A nanobody against the bacterial toxin RelE

The target was the bacterial addiction module toxin RelE: MKLEFIYYSTRVERVILGLPKDLLTDFFAVQKMMIENGPNLGLPYTRAMGDGLFEIRLEAKDNIARVFYCTFKKSNIVILHSFIKKTRTTPDRELQLAKKRLKEVKQNG

The starting nanobody, numbered sequentially rather than by an antibody scheme, was: DVQLQESGGGLVQAGGSLRLSCAASGSIDDFDYVGWWRQAPGKEREFVARIFPRLGPSLADSVKGRFTISIDSAENTLALQMNRLKPEDTAVYYCFAHDYGSYWGQGTQVTVSS

Computed backbone of the complex, before any changes:
């Protein structure tokens, strides 16, 4: 059974596809590895955040981004939220939005 | 400015069925999700069902197996099929849509007599 990536919404998809080209290239590379090896690659590519929340860790020459996701039903990865990282720590508002969306998705699932 | 208009409410005997409909001024497929909430007299508004265009439907435990939510993309409408209705389902039912903001319809009364 092959992993499928589903975006939480059209707007989440647009944000991902609008990432700087080098970050977007990195995203597709990690996505391919996840399809081949499973939803939890581990560091340096992904990290489990607890309670079913995960992050994809994107890094390029001048930019760092994080993409929050969860598993959904048998074979789906739901992309919940992404942002370009401006500090060493994740801003709390980005994490809380991802957690809110995770809760919404789990209530469906 | 999003406008939501409910229809299909009414009086029905316990065990009966109703189908609610919600028309939206914007494309339903462009929201994060759309759904139904309800409010009984003297109670807080509660979640009934929602549907993510990308992820599919989710229903509150109290209505699972009895209610079905769907989108008709061609007609740009949201529907709630309510079967095996109980007096406890008596409430004003609100159509709801979410994207950057939250949008509510005016509500439609559903009354289930015993």
């Amino acid at each position: 059974m092959k992993l499928e990536f589903i975006y939480y919404s059209t707007r989440v998809e647009r944000v991902i596809l609008g990432l700087p080209k080098d970050l977007l290239t990195d995203f597709f590379a990690v996505q391919k590895m996840m399809i081949e090896n499973g939803p939890n690659l581990g560091l340096p590519y992904t990290r489990a955040m607890g309670d079913g929340l995960f992050e994809i860790r994107l890094e390029a020459k001048d930019n760092i981004a994080r993409v929050f996701y969860c598993t959904f039903k048998k074979s789906n990865i739901v992309i919940l939220h992404s942002f370009i990282k401006k500090t060493r720590t994740t801003p709390d508002r980005e994490l809380q939005l991802a957690k809110k969306r995770l809760k919404e998705v789990k209530q469906n699932g | 400015d999003v406008q939501l208009q409910e229809s299909g409410g009414g009086l029905v005997q316990a065990g009966g069925s109703l189908r609610l409909s919600c028309a939206a001024s914007g494309s339903i497929d462009d929201f994060d999700y759309v759904g139904w909430w309800r409010q009984a007299p003297g109670k807080e508004r509660e979640f009934v069902a929602r549907i993510f265009p990308r992820l599919g439907p989710s229903l509150a435990d109290s209505v699972k197996g009895r209610f079905t939510i769907s989108i008709d993309s061609a007609e740009n409408t949201l529907a709630l099929q309510m079967n095996r209705l109980k007096p406890e389902d008596t409430a004003v039912y609100y159509c709801f849509a979410h994207d950057y903001g939250s949008y509510w319809g005016q509500g439609t009364q559903v009354t289930v007599s015993s």

All structures and binding outcomes here were computed predictions, with no experiment behind them.

The first step was Ser58Asp, in the binder's CDR2 loop. The serine lay against target Asn108 and hydrogen-bonded to the backbone of Gln107 and Asn108. Given this change, the binder was predicted to bind far worse. No reliable pose emerged, but aspartate cannot donate a hydrogen bond, and its charge may have sat badly beside backbone carbonyls. The starting sequence remained the working design.

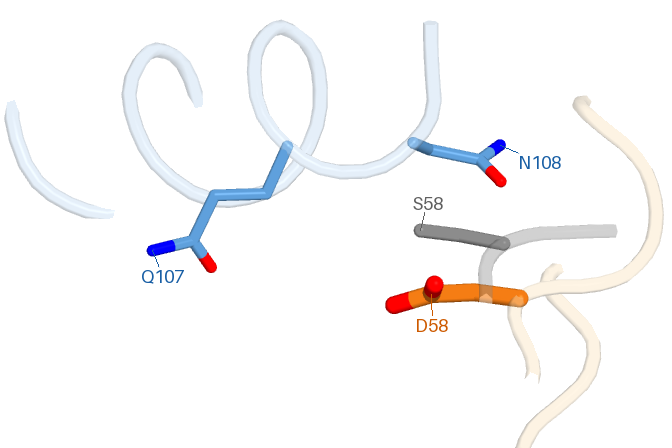
Ser58Asp beside target Gln107 and Asn108, with the old side chain gray, the new one orange and target residues blue. Here and below, any dashes link polar atoms that lie close in one sampled model; the description keeps to bonds found in a majority of the models.

Arg50Asn replaced a CDR2 arginine that hydrogen-bonded to target Gln107. Predicted binding by the variant trailed far behind that of the working design. Its placement was uncertain, though the short, neutral asparagine plausibly lacked the reach or charge this site needed.

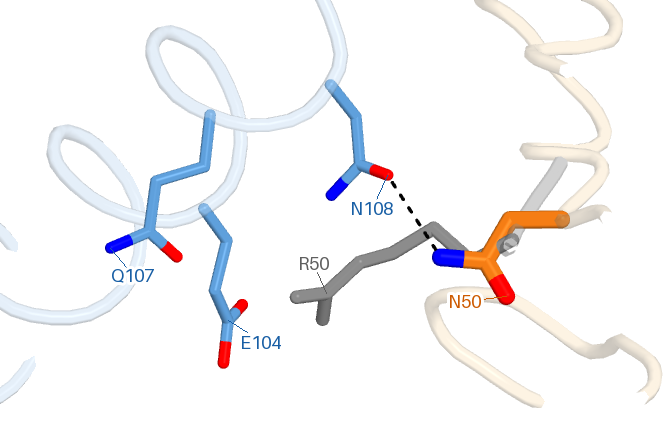
Arg50Asn near target Glu104, Gln107 and Asn108.

Arg50Gln came next, exchanging the same partner of target Gln107 for a longer amide than asparagine. It hurt modelled binding. Again no dependable pose was found, but the two results suggested that a neutral hydrogen-bonding group could not stand in for a long, positive one.

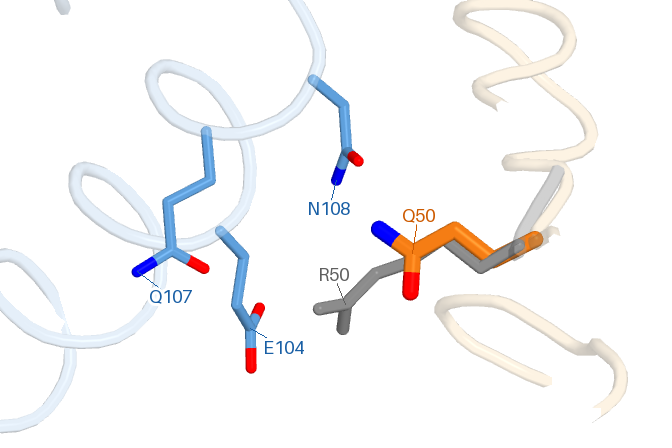
Arg50Gln near target Glu104, Gln107 and Asn108.

Arg54His + Ser58Arg altered two CDR2 residues. Arg54 rested on target Ser9, hydrogen-bonded to Thr10 and formed a salt bridge with Glu13, while Ser58 held the target backbone at Gln107 and Asn108. With both changes present, computed binding appeared diminished. The variant could not be placed with confidence, and although loss of the salt bridge was a possible cause, this step did not separate the changes.

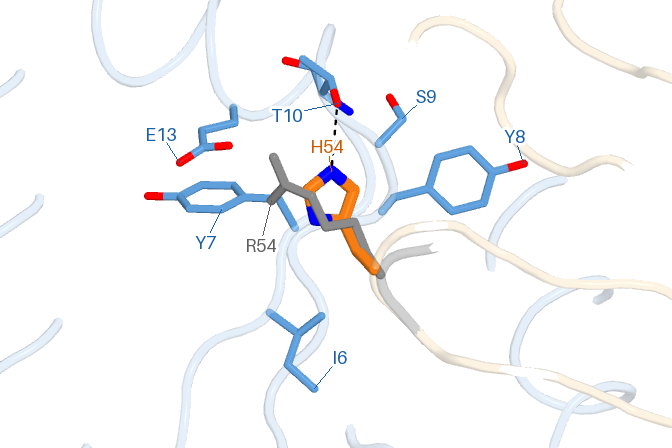
Arg54His beside target Ile6 through Thr10 and Glu13.

Asp32Leu + Tyr33Lys lay in CDR1. Asp32 touched target Tyr8 and Ser9, hydrogen-bonded to the latter and paired with Arg11; Tyr33 leaned on and hydrogen-bonded to target Glu104. A binder given this pair was expected to bind far worse. No trustworthy pose resulted. Removing an acid and adding a base near target Arg11 may have been unfavorable, but neither change could be blamed alone.

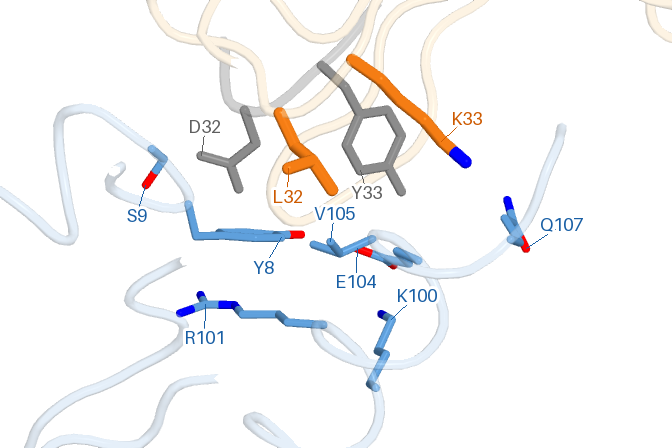
Asp32Leu + Tyr33Lys among target residues including Tyr8, Ser9, Arg101 and Glu104.

Arg54Lys put another base in place of the arginine that met target Ser9, Thr10 and Glu13. Predicted binding resembled that of the working design, which kept its arginine. Lysine lay along target Tyr7 through Thr10 and preserved the salt bridge with Glu13, without the hydrogen bond to Thr10. A positive charge on a long stalk therefore seemed to matter more than that bond.

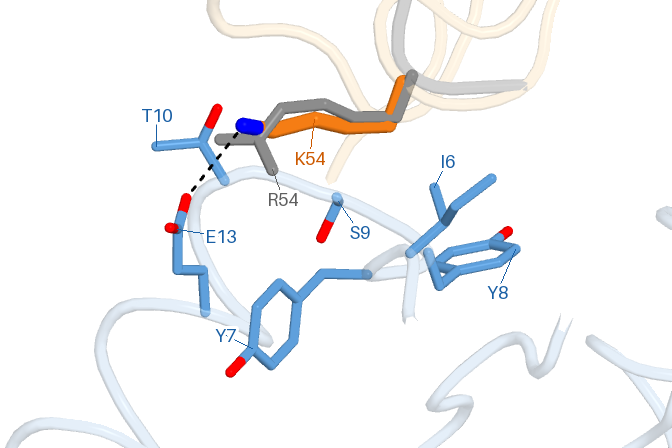
Arg54Lys beside target Ile6 through Thr10 and Glu13.

The next case was Pro57Glu, at a CDR2 proline that only grazed target Asn108. It weakened predicted binding and left the pose unresolved. So marginal a contact did not explain the loss; the proline's rigid ring may have helped to shape the loop.

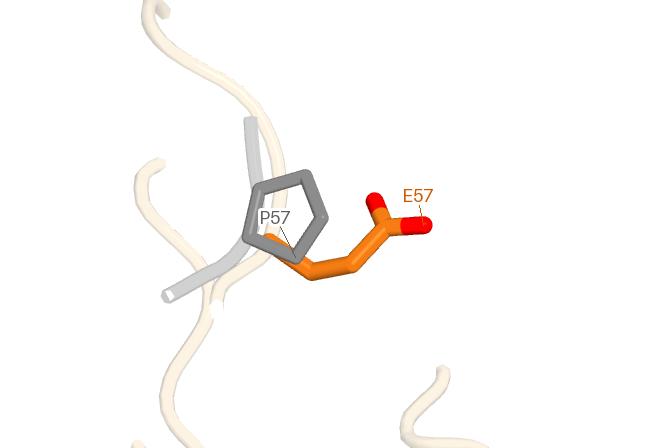
Pro57Glu, with no target residue near enough to be drawn.

Asp32Thr changed only the CDR1 aspartate that engaged target Tyr8, Ser9 and Arg11. In its presence, modelled binding appeared greatly diminished. No new contacts could be assigned. Threonine is polar but uncharged and branches close to the backbone, so aspartate's charge, shape or both were probably important.

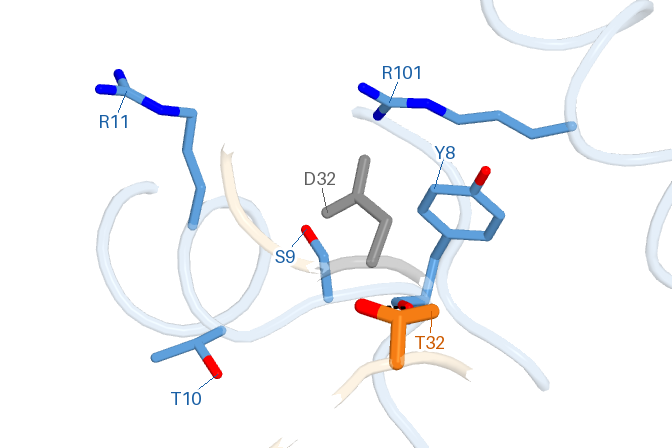
Asp32Thr near target Tyr8 through Arg11 and Arg101.

Arg50Asn + Ser58Asn replaced the CDR2 side chains that hydrogen-bonded to the target's tail, Arg50 at Gln107 and Ser58 at Gln107 and Asn108. With these changes, the binder was predicted to bind far worse, and its position was unsettled. Arg50Asn had been very costly by itself, so little could be inferred about asparagine at position 58, except that it offered no rescue.

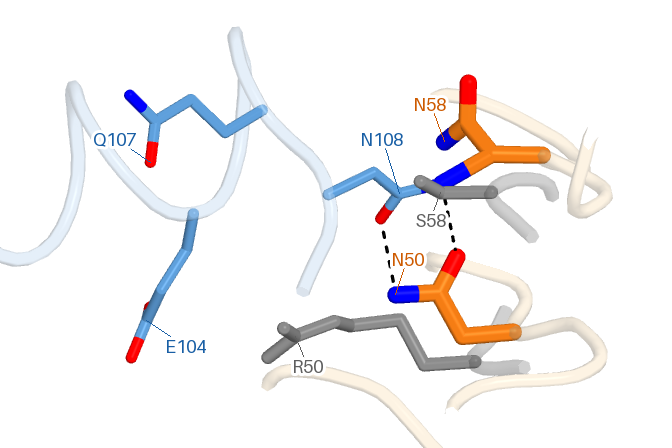
Arg50Asn + Ser58Asn near target Glu104, Gln107 and Asn108.

Arg54His was then tried alone, removing the arginine that reached target Ser9, Thr10 and Glu13. Computed binding fell short of that of the working design. No firm pose was obtained, but histidine, shorter and mostly uncharged at neutral pH, was presumably a poorer partner for Glu13.

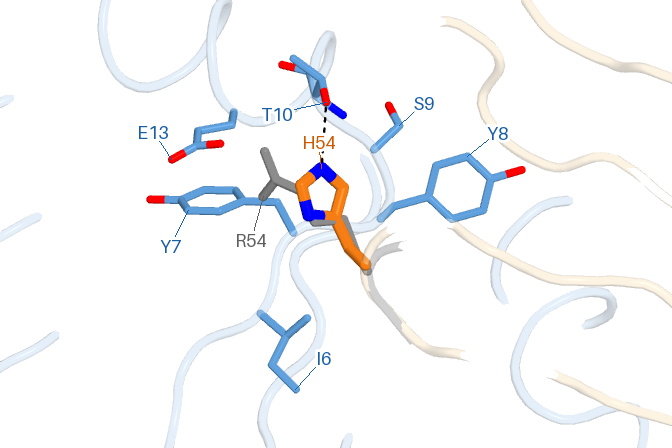
Arg54His beside target Ile6 through Thr10 and Glu13.

Next came Tyr33Ile + Phe52Met. Tyr33 in CDR1 contacted target Glu104, and Phe52 in CDR2 sat against target Tyr8, Glu104 and Asn108. The pair badly hurt predicted binding, and no credible arrangement was found. Losing the flat aromatic faces and the tyrosine hydroxyl may have loosened the fit, although each change's share was unknown.

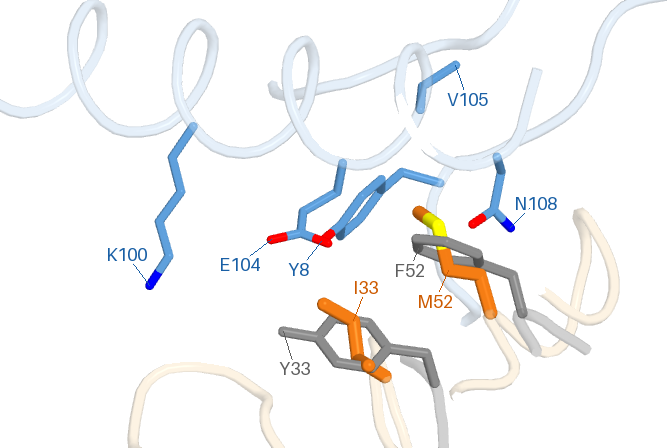
Tyr33Ile + Phe52Met among target Tyr8, Lys100, Glu104, Val105 and Asn108.

Leu55Thr altered a CDR2 leucine nestled against Ile6, Phe72 and Val78 on the target's strands. With threonine present, modelled binding appeared sharply reduced. The variant had no reliable pose of its own. A smaller, partly polar side chain probably covered this hydrophobic patch poorly.

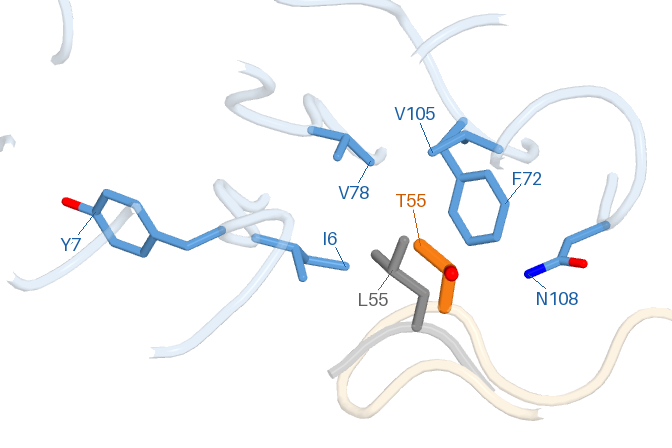
Leu55Thr laid onto the earlier design's pose, near target residues including Ile6, Phe72 and Val78.

Asp30Glu + Ser58Tyr spanned two loops. Asp30 in CDR1 only brushed target Arg11, while Ser58 in CDR2 bonded to the backbone of target Gln107 and Asn108. Given both changes, the binder was predicted to bind better, and it became the working design.

Glu30 made only glancing contact with target Thr10 and Arg11. Tyr58 gave up the serine's hydrogen bonds and lay against Gln107 and Asn108. Binder Arg50 gained hydrogen bonds to target Asn108 and the Glu104 backbone, and the backbone of binder Gly56 bonded to Asn108, while binder Phe52 lost its packing against Glu104. The broad tyrosine ring may have helped seat the target's tail, but neither change was tested alone.

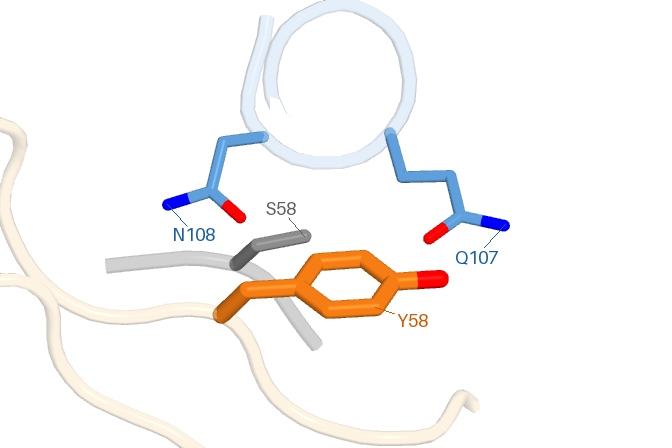
Ser58Tyr beside target Gln107 and Asn108.

Asp99Val replaced a CDR3 aspartate that, in the working design, rested on target Arg11 and formed a salt bridge with it. Predicted binding by the variant surpassed that of the working design, and the change was carried forward. Valine scarcely met Arg11; binder Glu30 now packed against target Thr10, and binder Asp32 lost a salt bridge with target Arg101. These contacts did not readily explain the gain, though salt bridges often repay little of the cost of stripping water from their charges.

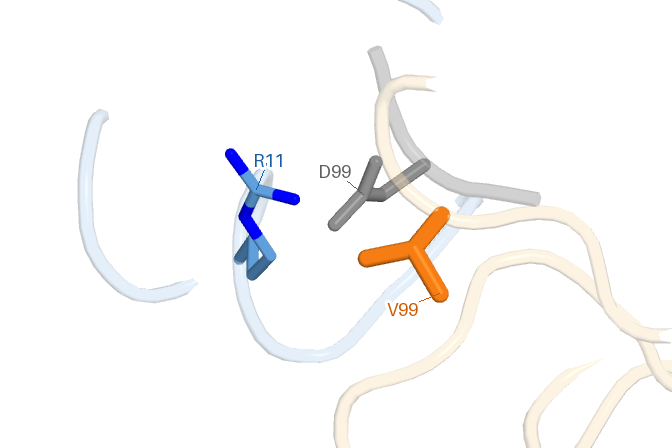
Asp99Val beside target Arg11.

The following step concerned Asp32Asn, at the CDR1 aspartate that by then lay against target Tyr8. It severely harmed computed binding and gave no dependable pose. Asparagine has nearly the shape of aspartate, so this result, like that for threonine, pointed to a need for negative charge near target Arg11 and Arg101.

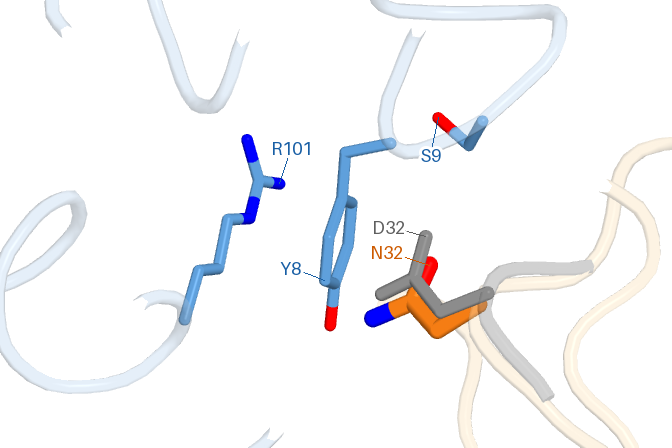
Asp32Asn laid onto the earlier design's pose, near target Tyr8, Ser9 and Arg101.

Arg54Ile removed the CDR2 arginine that now ran along target Tyr7 through Thr10, bonding to Thr10 and pairing with Glu13. In its presence, predicted binding appeared much diminished. Isoleucine still touched Tyr7, Ser9 and Thr10 but made neither polar interaction. Binder Glu30 traded packing for a hydrogen bond at Thr10, and binder Arg50 came to rest on target Glu104. Neither shift seemed to make up for the lost partner of Glu13.

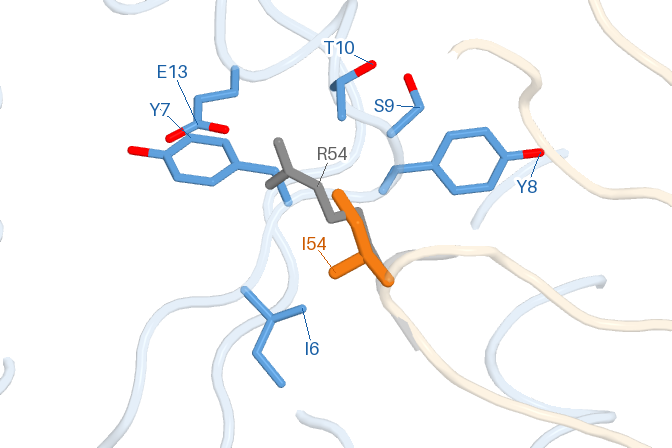
Arg54Ile beside target Ile6 through Thr10 and Glu13.

Tyr100Phe took the hydroxyl from a CDR3 ring lying against target Arg11. A binder given this change was expected to bind about as well as before, and the working design kept tyrosine. Phenylalanine made the same contact, suggesting that the hydroxyl contributed little.

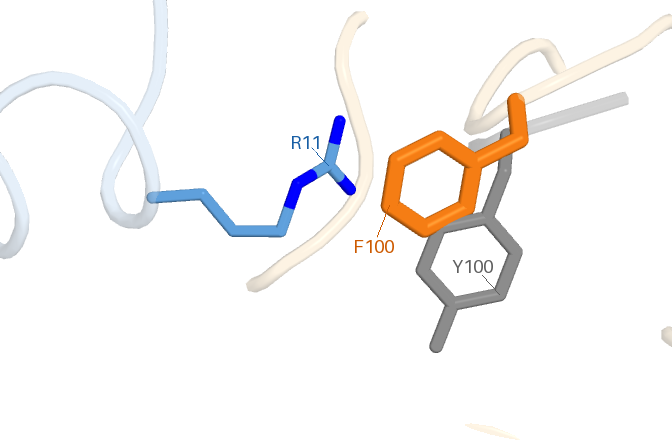
Tyr100Phe beside target Arg11.

Leu55Phe enlarged the CDR2 leucine then touching target Ile6 and Val78. Modelled binding lagged far behind that of the working design. The ring reached target Ile6, Tyr8, Phe72, Val105 and Asn108 but not Val78, and binder Arg54 lost its packing against target Thr10. Wider contact apparently did not mean a better fit, perhaps because the bulky ring shifted the loop.

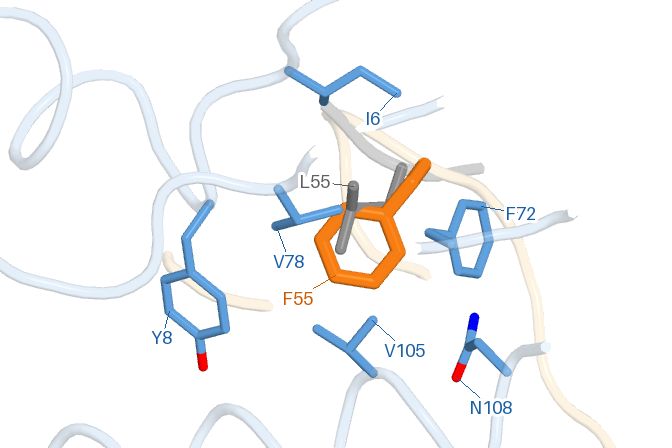
Leu55Phe among target Ile6, Tyr8, Phe72, Val78, Val105 and Asn108.

Then came Arg50Lys, at the CDR2 arginine hydrogen-bonded to target Gln107, Asn108 and the Glu104 backbone. It greatly helped predicted binding and was kept. Lysine bonded to the backbone of target Glu104, Gln107 and Gly109. In the binder's framework, Trp37 gained contact with Gly109, and Phe47 with Asn108 and Gly109. Binder Tyr33 lost its hydrogen bond to Glu104, and Phe52 and Tyr58 no longer packed against Asn108. Unlike the amides tried earlier, lysine retained the positive charge, and its compact tip may have gathered backbone oxygens so that the target's tail settled onto the framework.

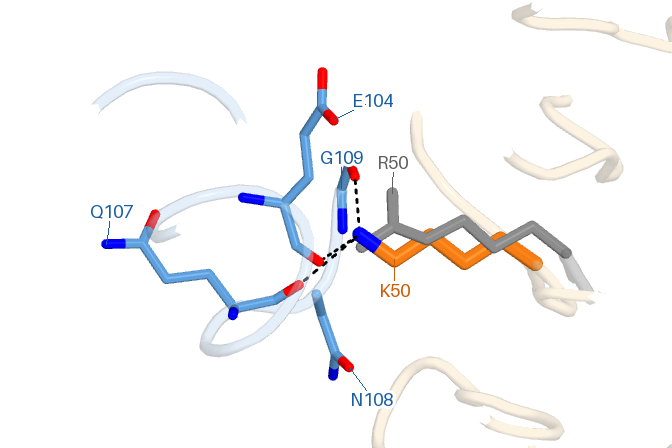
Arg50Lys among target Glu104, Gln107, Asn108 and Gly109.

The best design overall carried Asp30Glu + Arg50Lys + Ser58Tyr + Asp99Val. It had a confidently modelled interface and was predicted to bind far better than the start. Its sequence was: DVQLQESGGGLVQAGGSLRLSCAASGSIDEFDYVGWWRQAPGKEREFVAKIFPRLGPYLADSVKGRFTISIDSAENTLALQMNRLKPEDTAVYYCFAHVYGSYWGQGTQVTVSS

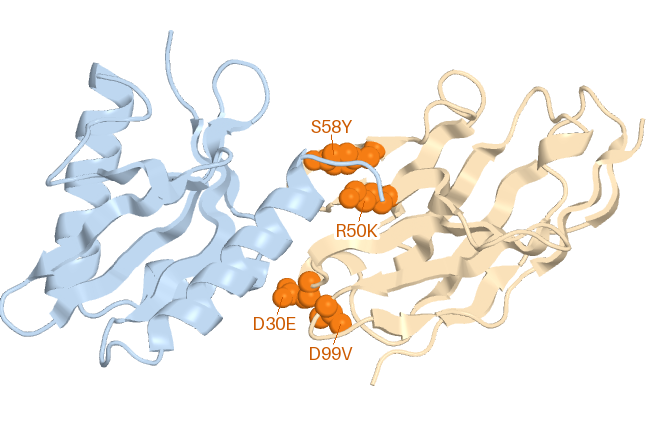
The whole final complex, with the target pale blue, the binder pale orange and side chains that differ from the start as orange spheres.

The predictions favored a binder that held both the target's N-terminal region and its C-terminal tail, chiefly through CDR2. At binder position 50 they preferred a long positive side chain, especially lysine, directed at the tail's backbone. Position 54 took arginine or lysine opposite target Glu13, and position 55 did best with leucine on the hydrophobic patch of target Ile6, Phe72 and Val78. Binder Tyr58 was favored together with Glu30, and the rings of Tyr33 and Phe52 appeared worth keeping, although each pair was judged only jointly. Position 32 called for aspartate. Beside target Arg11, valine was preferred to aspartate at binder position 99, and tyrosine or phenylalanine served at 100.

The predictions disfavored neutral replacements at binder positions 32, 50 and 54, a small polar or bulky aromatic residue at 55, and acidic residues at 57 or 58.